Substitutions in a nanobody against a Bacillus helix-turn-helix regulator

Target sequence: MEIDLSNLSLGEKLRLKRRLGNLSQVQLCLELGLSHTDVPVISQIENGHIEKLPKKFVEPINKYLDIKE

Starting nanobody (VHH) sequence: QVQLVESGGGVVQPGRSLRLSCAASGSISGIREVGWYRQAPGKQRELVASIRVALGITNYADSVKGRFTISRDNSKNTMYLQMNSLKPEDTAVYYCYAQKYVDVGPYHAELENYWGQGTQVTVSS

Here is the predicted structure of the unmutated complex.
Amino acid sequence: MEIDLSNLSLGEKLRLKRRLGNLSQVQLCLELGLSHTDVPVISQIENGHIEKLPKKFVEPINKYLDIKE
Amino acid sequence: QVQLVESGGGVVQPGRSLRLSCAASGSISGIREVGWYRQAPGKQRELVASIRVALGITNYADSVKGRFTISRDNSKNTMYLQMNSLKPEDTAVYYCYAQKYVDVGPYHAELENYWGQGTQVTVSS
């Protein structure tokens, strides 16, 4: 699916891709190898409440957002 | 609940091709993995090909690499198995499967597996 993401923040991109993939936040955590205790952090990222990604989330989220299929 | 319906099986000569389809309906949110298994008479069911949907990772059994291709429609309701260069040893019942997350709370999800009824593929002279 191709959607113009040029004006979206990191959190907005994450939320959009998660919703287009029909995943809840806990499901995304599990799919990316994160834990259930990370769900509040994913929520904060999506809402734009985190300026810099904590190190634990950098690689999983960047990899997820880069998937083109 | 997810319902899976296979189609496209049949009887073909060695070296020919078939394309299997799997249509999914019902509650199709939270899909983790989709794919194909097969079971020949007297043998255990074996994985043929799969897709980890969110991660975009595909896997193939060694016996079908280079000959079979798994794919999904962008609508995410149908997947396919293109089977080229068919051999008699590919004769089996082919089952579509899906694995999905099911939330059991705001911080907990479980995995559920769903299977189609199967479609027969027979490769013989």

The target is a helix-turn-helix transcriptional regulator from Bacillus, possibly just one domain of it. The site comprises the target's helical residues Val26, Gln27, Leu30, Glu31, Leu32, His36, Val39, Pro40 and Tyr64, and its loop residues Asn22, Leu23, Ser24, Ile67, Lys68 and Glu69. Numbering runs sequentially along each chain and follows no antibody scheme. All structures and changes in binding here are computed, not measured.

The starting binder meets the site with its three recognition loops: CDR1 (including Gly30 and Arg32), CDR2 (Arg52, Ala54 and Leu55) and CDR3 (Tyr101, Asp103 and Tyr107). Substitutions are always in the binder, and each mutant is built on the best design so far, which we call the incumbent.

The first mutant combines R52H, Y101N and Y107I. The binder's Arg52 forms a salt bridge with the target's Glu31. Its Tyr101 packs against the target's Gln27, Leu30 and Glu31 and hydrogen-bonds to Glu31, backbone included, while its Tyr107 lies on the target's Val39 and Pro40. This set is predicted to underperform the incumbent by a wide margin, and no reliable complex emerges. Losing a charge and two aromatic rings plausibly costs a great deal, but the shares cannot be separated.

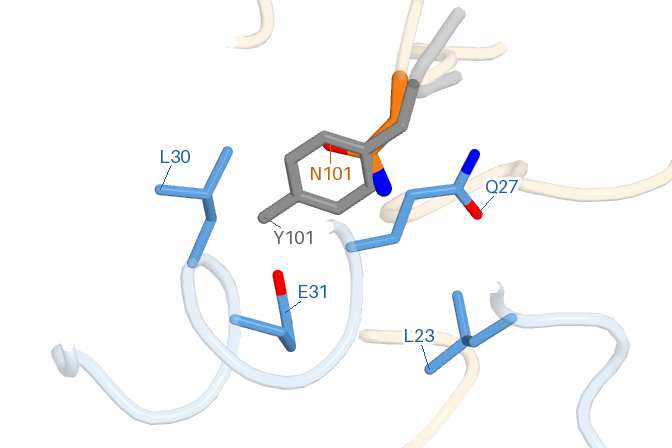
Y101N, overlaid on the incumbent's pose, with the old side chain gray, the new one orange, and the target's Leu23, Gln27, Leu30 and Glu31 blue. These views use one predicted model apiece and draw its polar contacts as dashes; the discussion ignores those that don't recur across predictions.

R52E changes only that arginine, reversing the charge paired with the target's Glu31. The prediction is that it renders the binder far less potent, with no dependable placement on the target. Two carboxylates would now face each other, so attraction probably turns into repulsion.

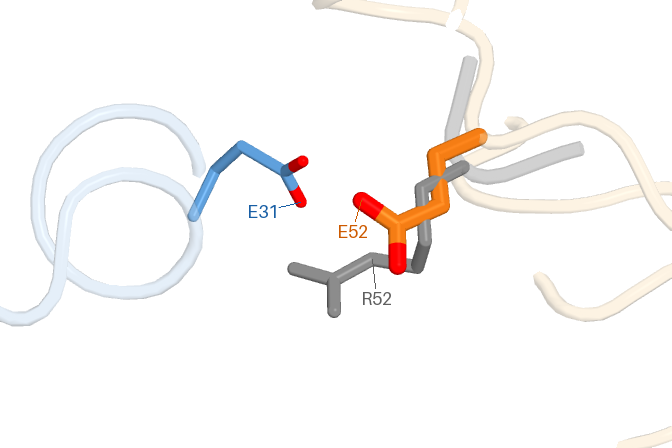
R52E beside the target's Glu31.

R32W replaces the binder's other salt bridge to the target's Glu31, the one from CDR1. Taken alone, this variant is expected to bind much less tightly than the incumbent, and its position on the target is uncertain. Tryptophan cannot balance a negative charge, and its rigid ring may fit poorly where a flexible chain lay.

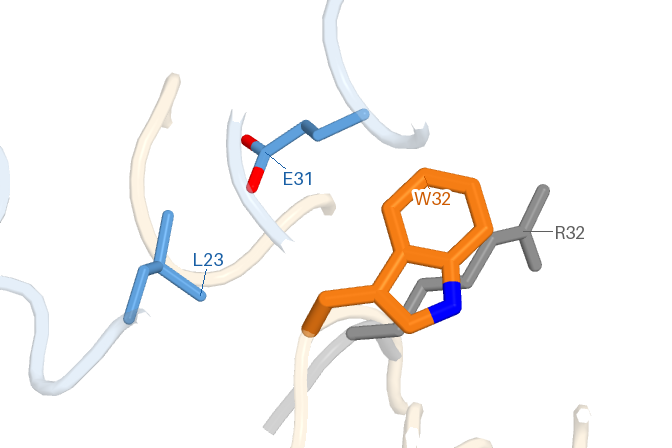
R32W with the target's Leu23 and Glu31.

L55Q alters a CDR2 leucine that packs against the target's Glu31. In the model it appears to impair binding severely, leaving no trustworthy pose. The target's Leu32, Tyr64 and Ile67 are nearby, and a polar amide probably suits these largely nonpolar surroundings badly.

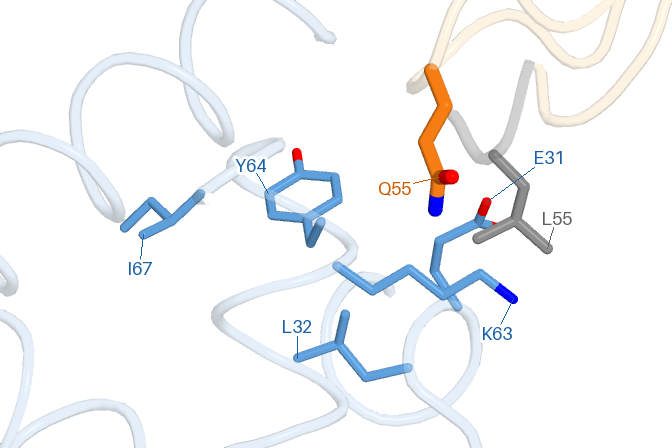
L55Q among the target's Glu31, Leu32, Lys63, Tyr64 and Ile67.

G30N adds a side chain where the binder's main chain hydrogen-bonds to that of the target's Asn22. The computed result is a large regression from the incumbent, without a settled binding mode. Glycine may be needed for the two backbones to approach so closely, or for the shape of the loop.

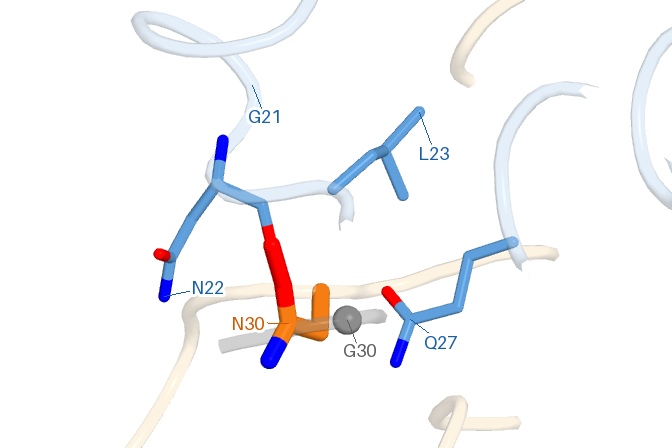
G30N near the target's Gly21, Asn22, Leu23 and Gln27.

The next mutant carries G30R, R32H and H108Y. The binder's Gly30 and Arg32 hold the target's Asn22 and Glu31 respectively, while its His108 only grazes the target's Val26. The trio is predicted to fall far short of the incumbent, and its contacts cannot be assigned. Crowding at position 30 and a mostly neutral histidine at 32 would fit the earlier single substitutions; H108Y cannot be judged separately.

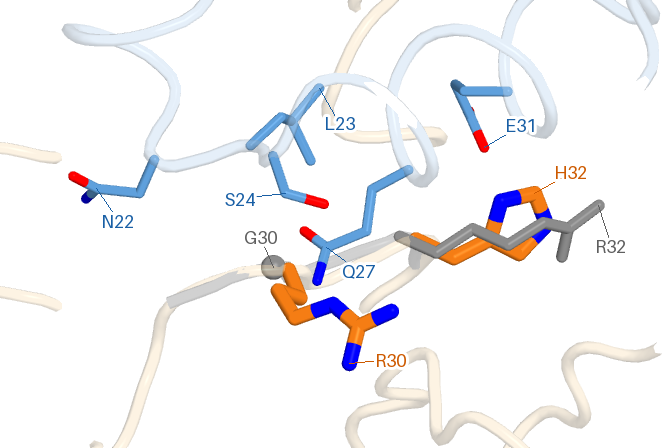
G30R and R32H, overlaid on the incumbent's pose, with the target's Asn22, Leu23, Ser24, Gln27 and Glu31.

Now consider S29F, R32K and P106A together. The binder's Ser29 brushes the target's Asn22, its Arg32 pairs with the target's Glu31, and its Pro106 lightly touches the target's Val26 and Val39. By prediction, they render the binder more potent, and this mutant becomes the incumbent. The new Phe29 packs across the target's Asn22, Leu23 and Ser24, Lys32 keeps the salt bridge, and Ala106 remains a marginal contact. The ring's added surface is a plausible source of the gain, although no mutant isolates it.

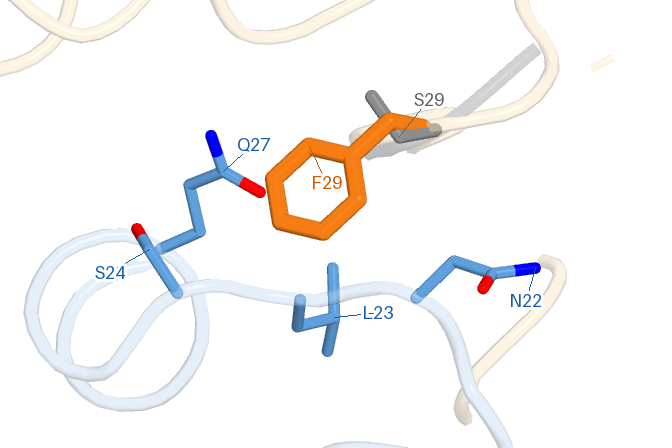
S29F with the target's Asn22, Leu23, Ser24 and Gln27.

G30L, D103T and Y107I come next. The binder's Gly30 bonds to the backbone of the target's Asn22, and its Tyr107 covers the target's Val39 and Pro40. Its Asp103 hydrogen-bonds to the target's Ser24 and Gln27 and packs against the latter. This variant is expected to bind far less tightly, and it finds no convincing pose. Losing the glycine might suffice, but shortening the aspartate and removing the ring could also contribute.

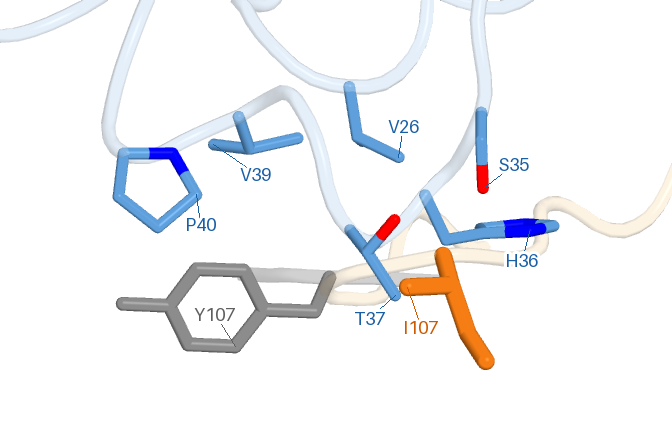
Y107I, overlaid on the incumbent's pose, with the target's Val26, His36, Val39 and Pro40.

A54Y enlarges a CDR2 alanine that, in the incumbent, lightly touches the target's Leu23, Glu31, Tyr64 and Ile67. It appears to impair modelled binding greatly, and the complex is left unresolved. Light contact with several neighbors may indicate a confined space, too small for a ring.

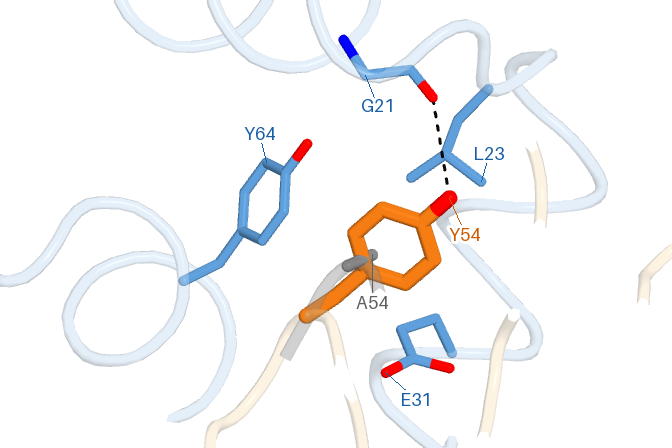
A54Y with the target's Gly21, Leu23, Glu31 and Tyr64.

L55M changes the leucine that now packs against the target's Ile67. It is a predicted regression from the incumbent, though not a drastic one. Met55 rests on the target's Lys63 and Tyr64 instead, and the binder's Ala54 gains packing on the target's Glu31, but its Lys32 loses the salt bridge there. Methionine keeps the nonpolar character that glutamine lacked, yet its longer shape seems to shift the interface.

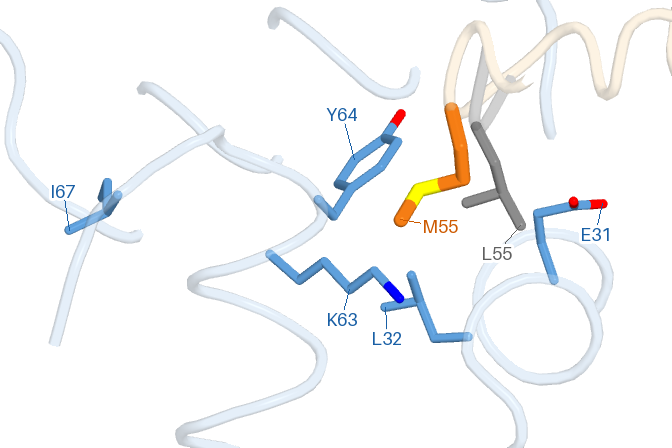
L55M among the target's Glu31, Leu32, Lys63, Tyr64 and Ile67.

Y101S, D103G and A109V all fall in CDR3. The binder's Tyr101 and Asp103 between them engage the target's Ser24, Gln27, Leu30 and Glu31, while its Ala109 skims the target's Val26, Gln27, Leu30 and His36. The set is computed to underperform the incumbent badly, with no credible docking. Serine and glycine probably give up too much packing and hydrogen bonding, and the valine's effect is unknown.

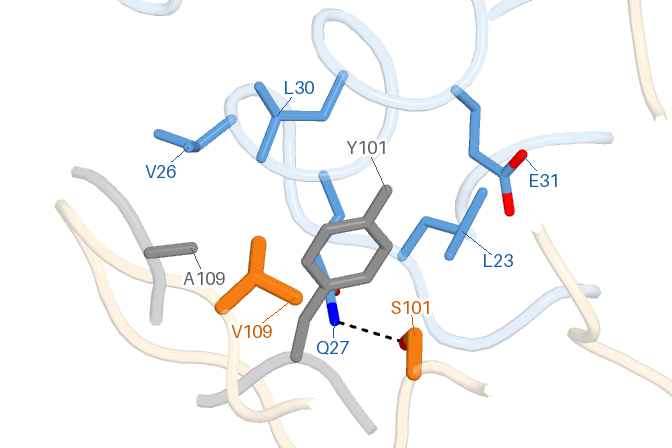
Y101S and A109V with the target's Leu23, Val26, Gln27, Leu30 and Glu31.

Another mutant joins I28D, K32R and Y107W. The binder's Ile28 hardly meets the target's Asn22, its Lys32 pairs with the target's Glu31, and its Tyr107 packs on the target's Val39 and Pro40. The model suggests that they render the binder less potent. Asp28 gains a hydrogen bond to Asn22, and Arg32 and Trp107 keep their predecessors' partners. Elsewhere, however, the binder's Leu55 leaves the target's Ile67, and its Asp103 loses both the bond to the target's Ser24 and the packing on Gln27. These losses seem to outweigh the new bond.

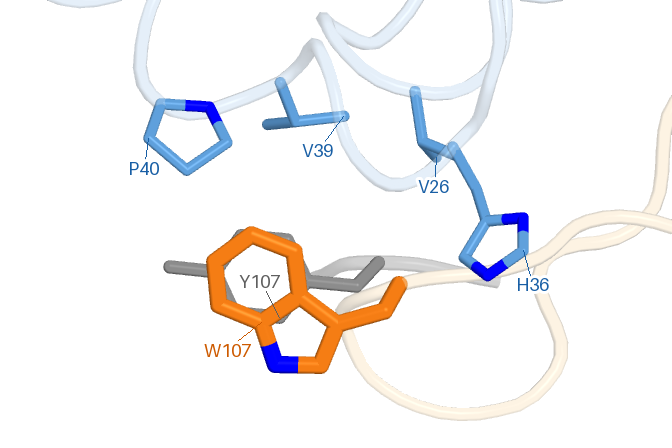
Y107W with the target's Val26, His36, Val39 and Pro40.

A54M offers a flexible chain in place of the alanine that sits lightly against the target's Leu23, Glu31, Tyr64 and Ile67. On its own, it is expected to bind much less tightly than the incumbent, and no firm pose results. Since tyrosine fares similarly, size is the likely problem.

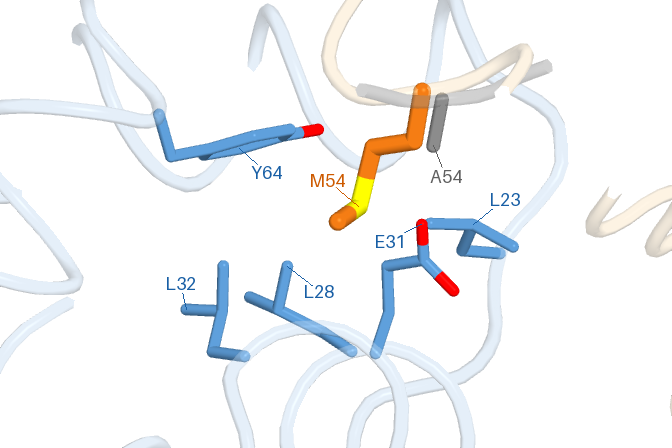
A54M with the target's Leu23, Leu28, Glu31, Leu32 and Tyr64.

I28L exchanges the CDR1 isoleucine that grazes the target's Asn22 for its isomer. It appears to improve predicted binding, and the mutant becomes the incumbent. Leu28 makes no persistent contact with the target, so contacts do not explain the gain. Moving the branch away from the backbone might help the loop settle, but that is conjecture.

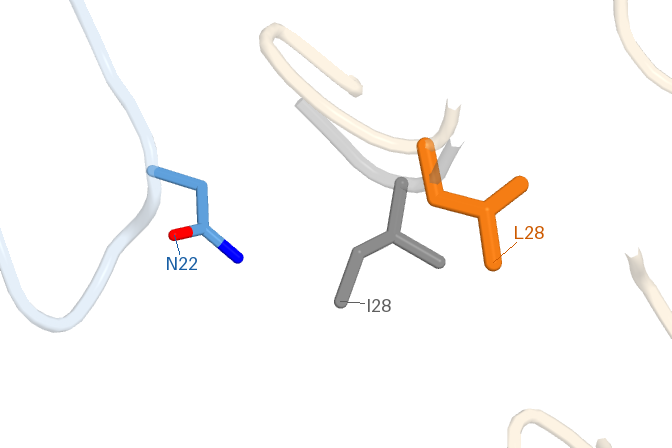
I28L near the target's Asn22.

K32Y, L55I and Y101V alter one residue in each loop. The binder's Lys32 pairs with the target's Glu31, its Leu55 packs on the target's Ile67, and its Tyr101 spans the target's Gln27, Leu30 and Glu31. The prediction is a steep regression, with no well-defined complex. The target's Glu31 would lose both a countercharge and the tyrosine's hydrogen bonding, so we learn little about isoleucine itself.

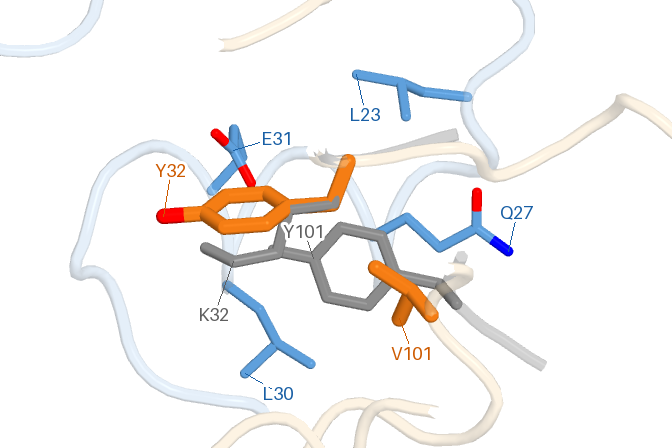
Y101V and K32Y, overlaid on the incumbent's pose, with the target's Leu23, Gln27, Leu30 and Glu31.

G56K places a long, positive side chain at a CDR2 position with no lasting target contact. It is predicted to outperform the incumbent and takes its place. Lys56 packs against the target's Ile67 and Glu69, extending the interface along the end of the target chain. Its hydrocarbon stem probably suits the isoleucine, and its charge may suit the glutamate, although no salt bridge is seen.

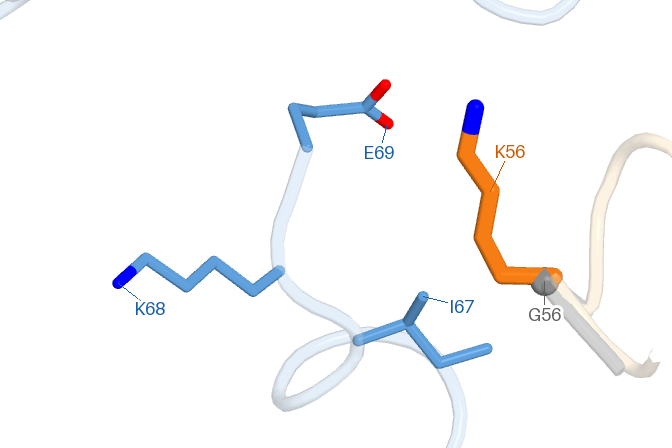
G56K with the target's Ile67, Lys68 and Glu69.

K32R, now alone, restores arginine where lysine pairs with the target's Glu31. It is modelled as leaving the binder about equally potent, so the incumbent keeps its lysine. Arg32 maintains the salt bridge and adds packing on Glu31. Positive charge seems to matter more than which residue supplies it, which also suggests that R32K did not drive the earlier gain.

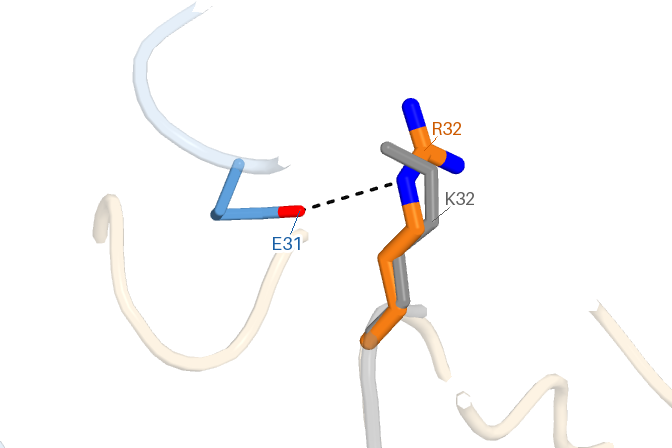
K32R beside the target's Glu31.

F29Q, Y101K and Y107V replace three aromatic residues. The binder's Phe29 covers the target's Asn22, Leu23 and Ser24, its Tyr101 the target's Gln27, Leu30 and Glu31, and its Tyr107 the target's Val39 and Pro40. This variant is expected to bind far less tightly, and its placement is unreliable. Any attraction between the new lysine and the target's Glu31 apparently cannot repay the loss of three broad packing surfaces.

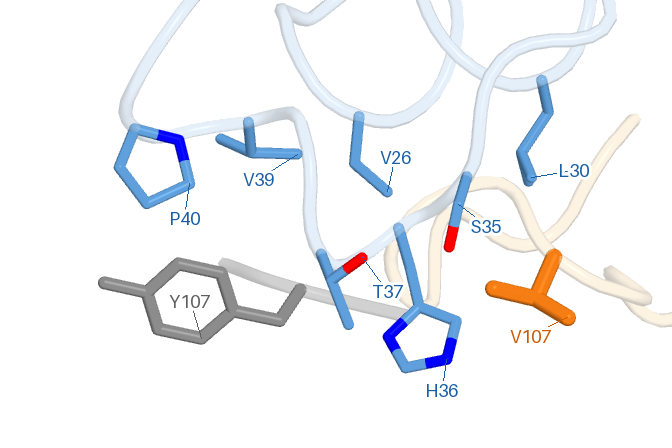
Y107V, overlaid on the incumbent's pose, with the target's Val26, Leu30, His36, Val39 and Pro40.

K56W puts an indole ring in place of the lysine lying on the target's Ile67 and Glu69. It appears to impair computed binding, and the incumbent stands. Trp56 retains only the Glu69 contact, while the binder's Leu55 loses its packing on the target's Glu31 and its Tyr101 loses the bond to that residue's backbone. A slender, charged chain seems to fit this edge better than a bulky ring.

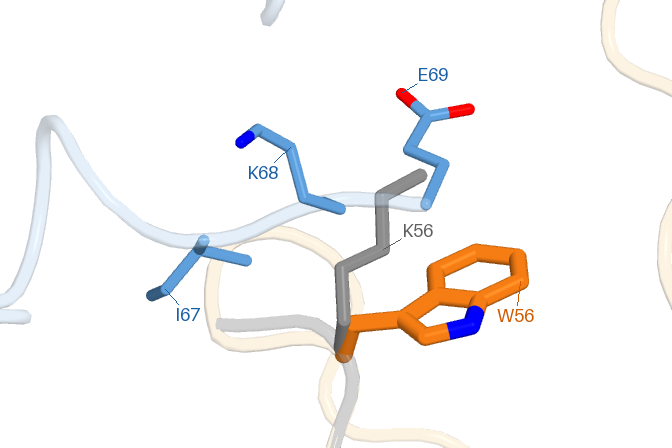
K56W with the target's Ile67, Lys68 and Glu69.

The best design overall carries I28L, S29F, R32K, G56K and P106A. It is predicted to bind far better than the starting nanobody, with a confidently modelled interface.

Final sequence: QVQLVESGGGVVQPGRSLRLSCAASGSLFGIKEVGWYRQAPGKQRELVASIRVALKITNYADSVKGRFTISRDNSKNTMYLQMNSLKPEDTAVYYCYAQKYVDVGAYHAELENYWGQGTQVTVSS

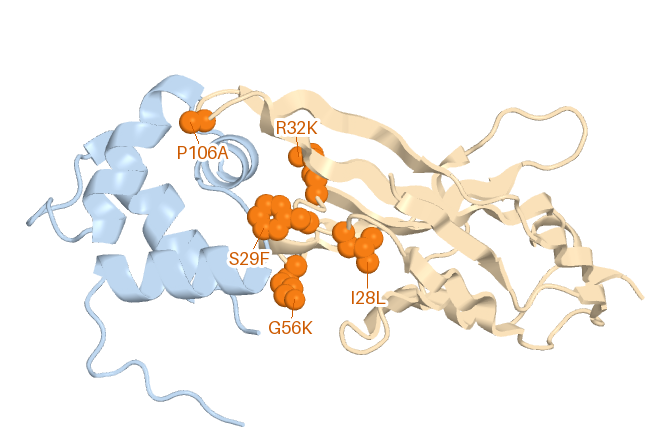
The whole final complex, with the target pale blue, the binder pale orange, and side chains that differ from the start as orange spheres.

The predictions favor a binder organized around the target's Glu31, with positive charges at binder positions 32 (lysine or arginine) and 52 (arginine), and Tyr101 packing and hydrogen-bonding alongside. In CDR1 they favor Gly30 for its backbone bond to the target's Asn22, Phe29 over the adjoining target loop, and Leu28, for reasons that remain unclear. In CDR2 they favor a small Ala54, a nonpolar Leu55 against the target's Glu31 and Ile67, and Lys56 reaching its Ile67 and Glu69.

In CDR3, the binder's Asp103 bonds to the target's Ser24 and Gln27, its Tyr107 covers Val39 and Pro40, and its His108 packs on His36. These three positions, like 29 and 101, change only in combinations, so their individual requirements are less certain. The predictions argue against neutralizing or reversing the charges facing the target's Glu31, enlarging binder positions 30 or 54, putting glutamine or methionine at 55 or tryptophan at 56, and stripping aromatic rings from the interface.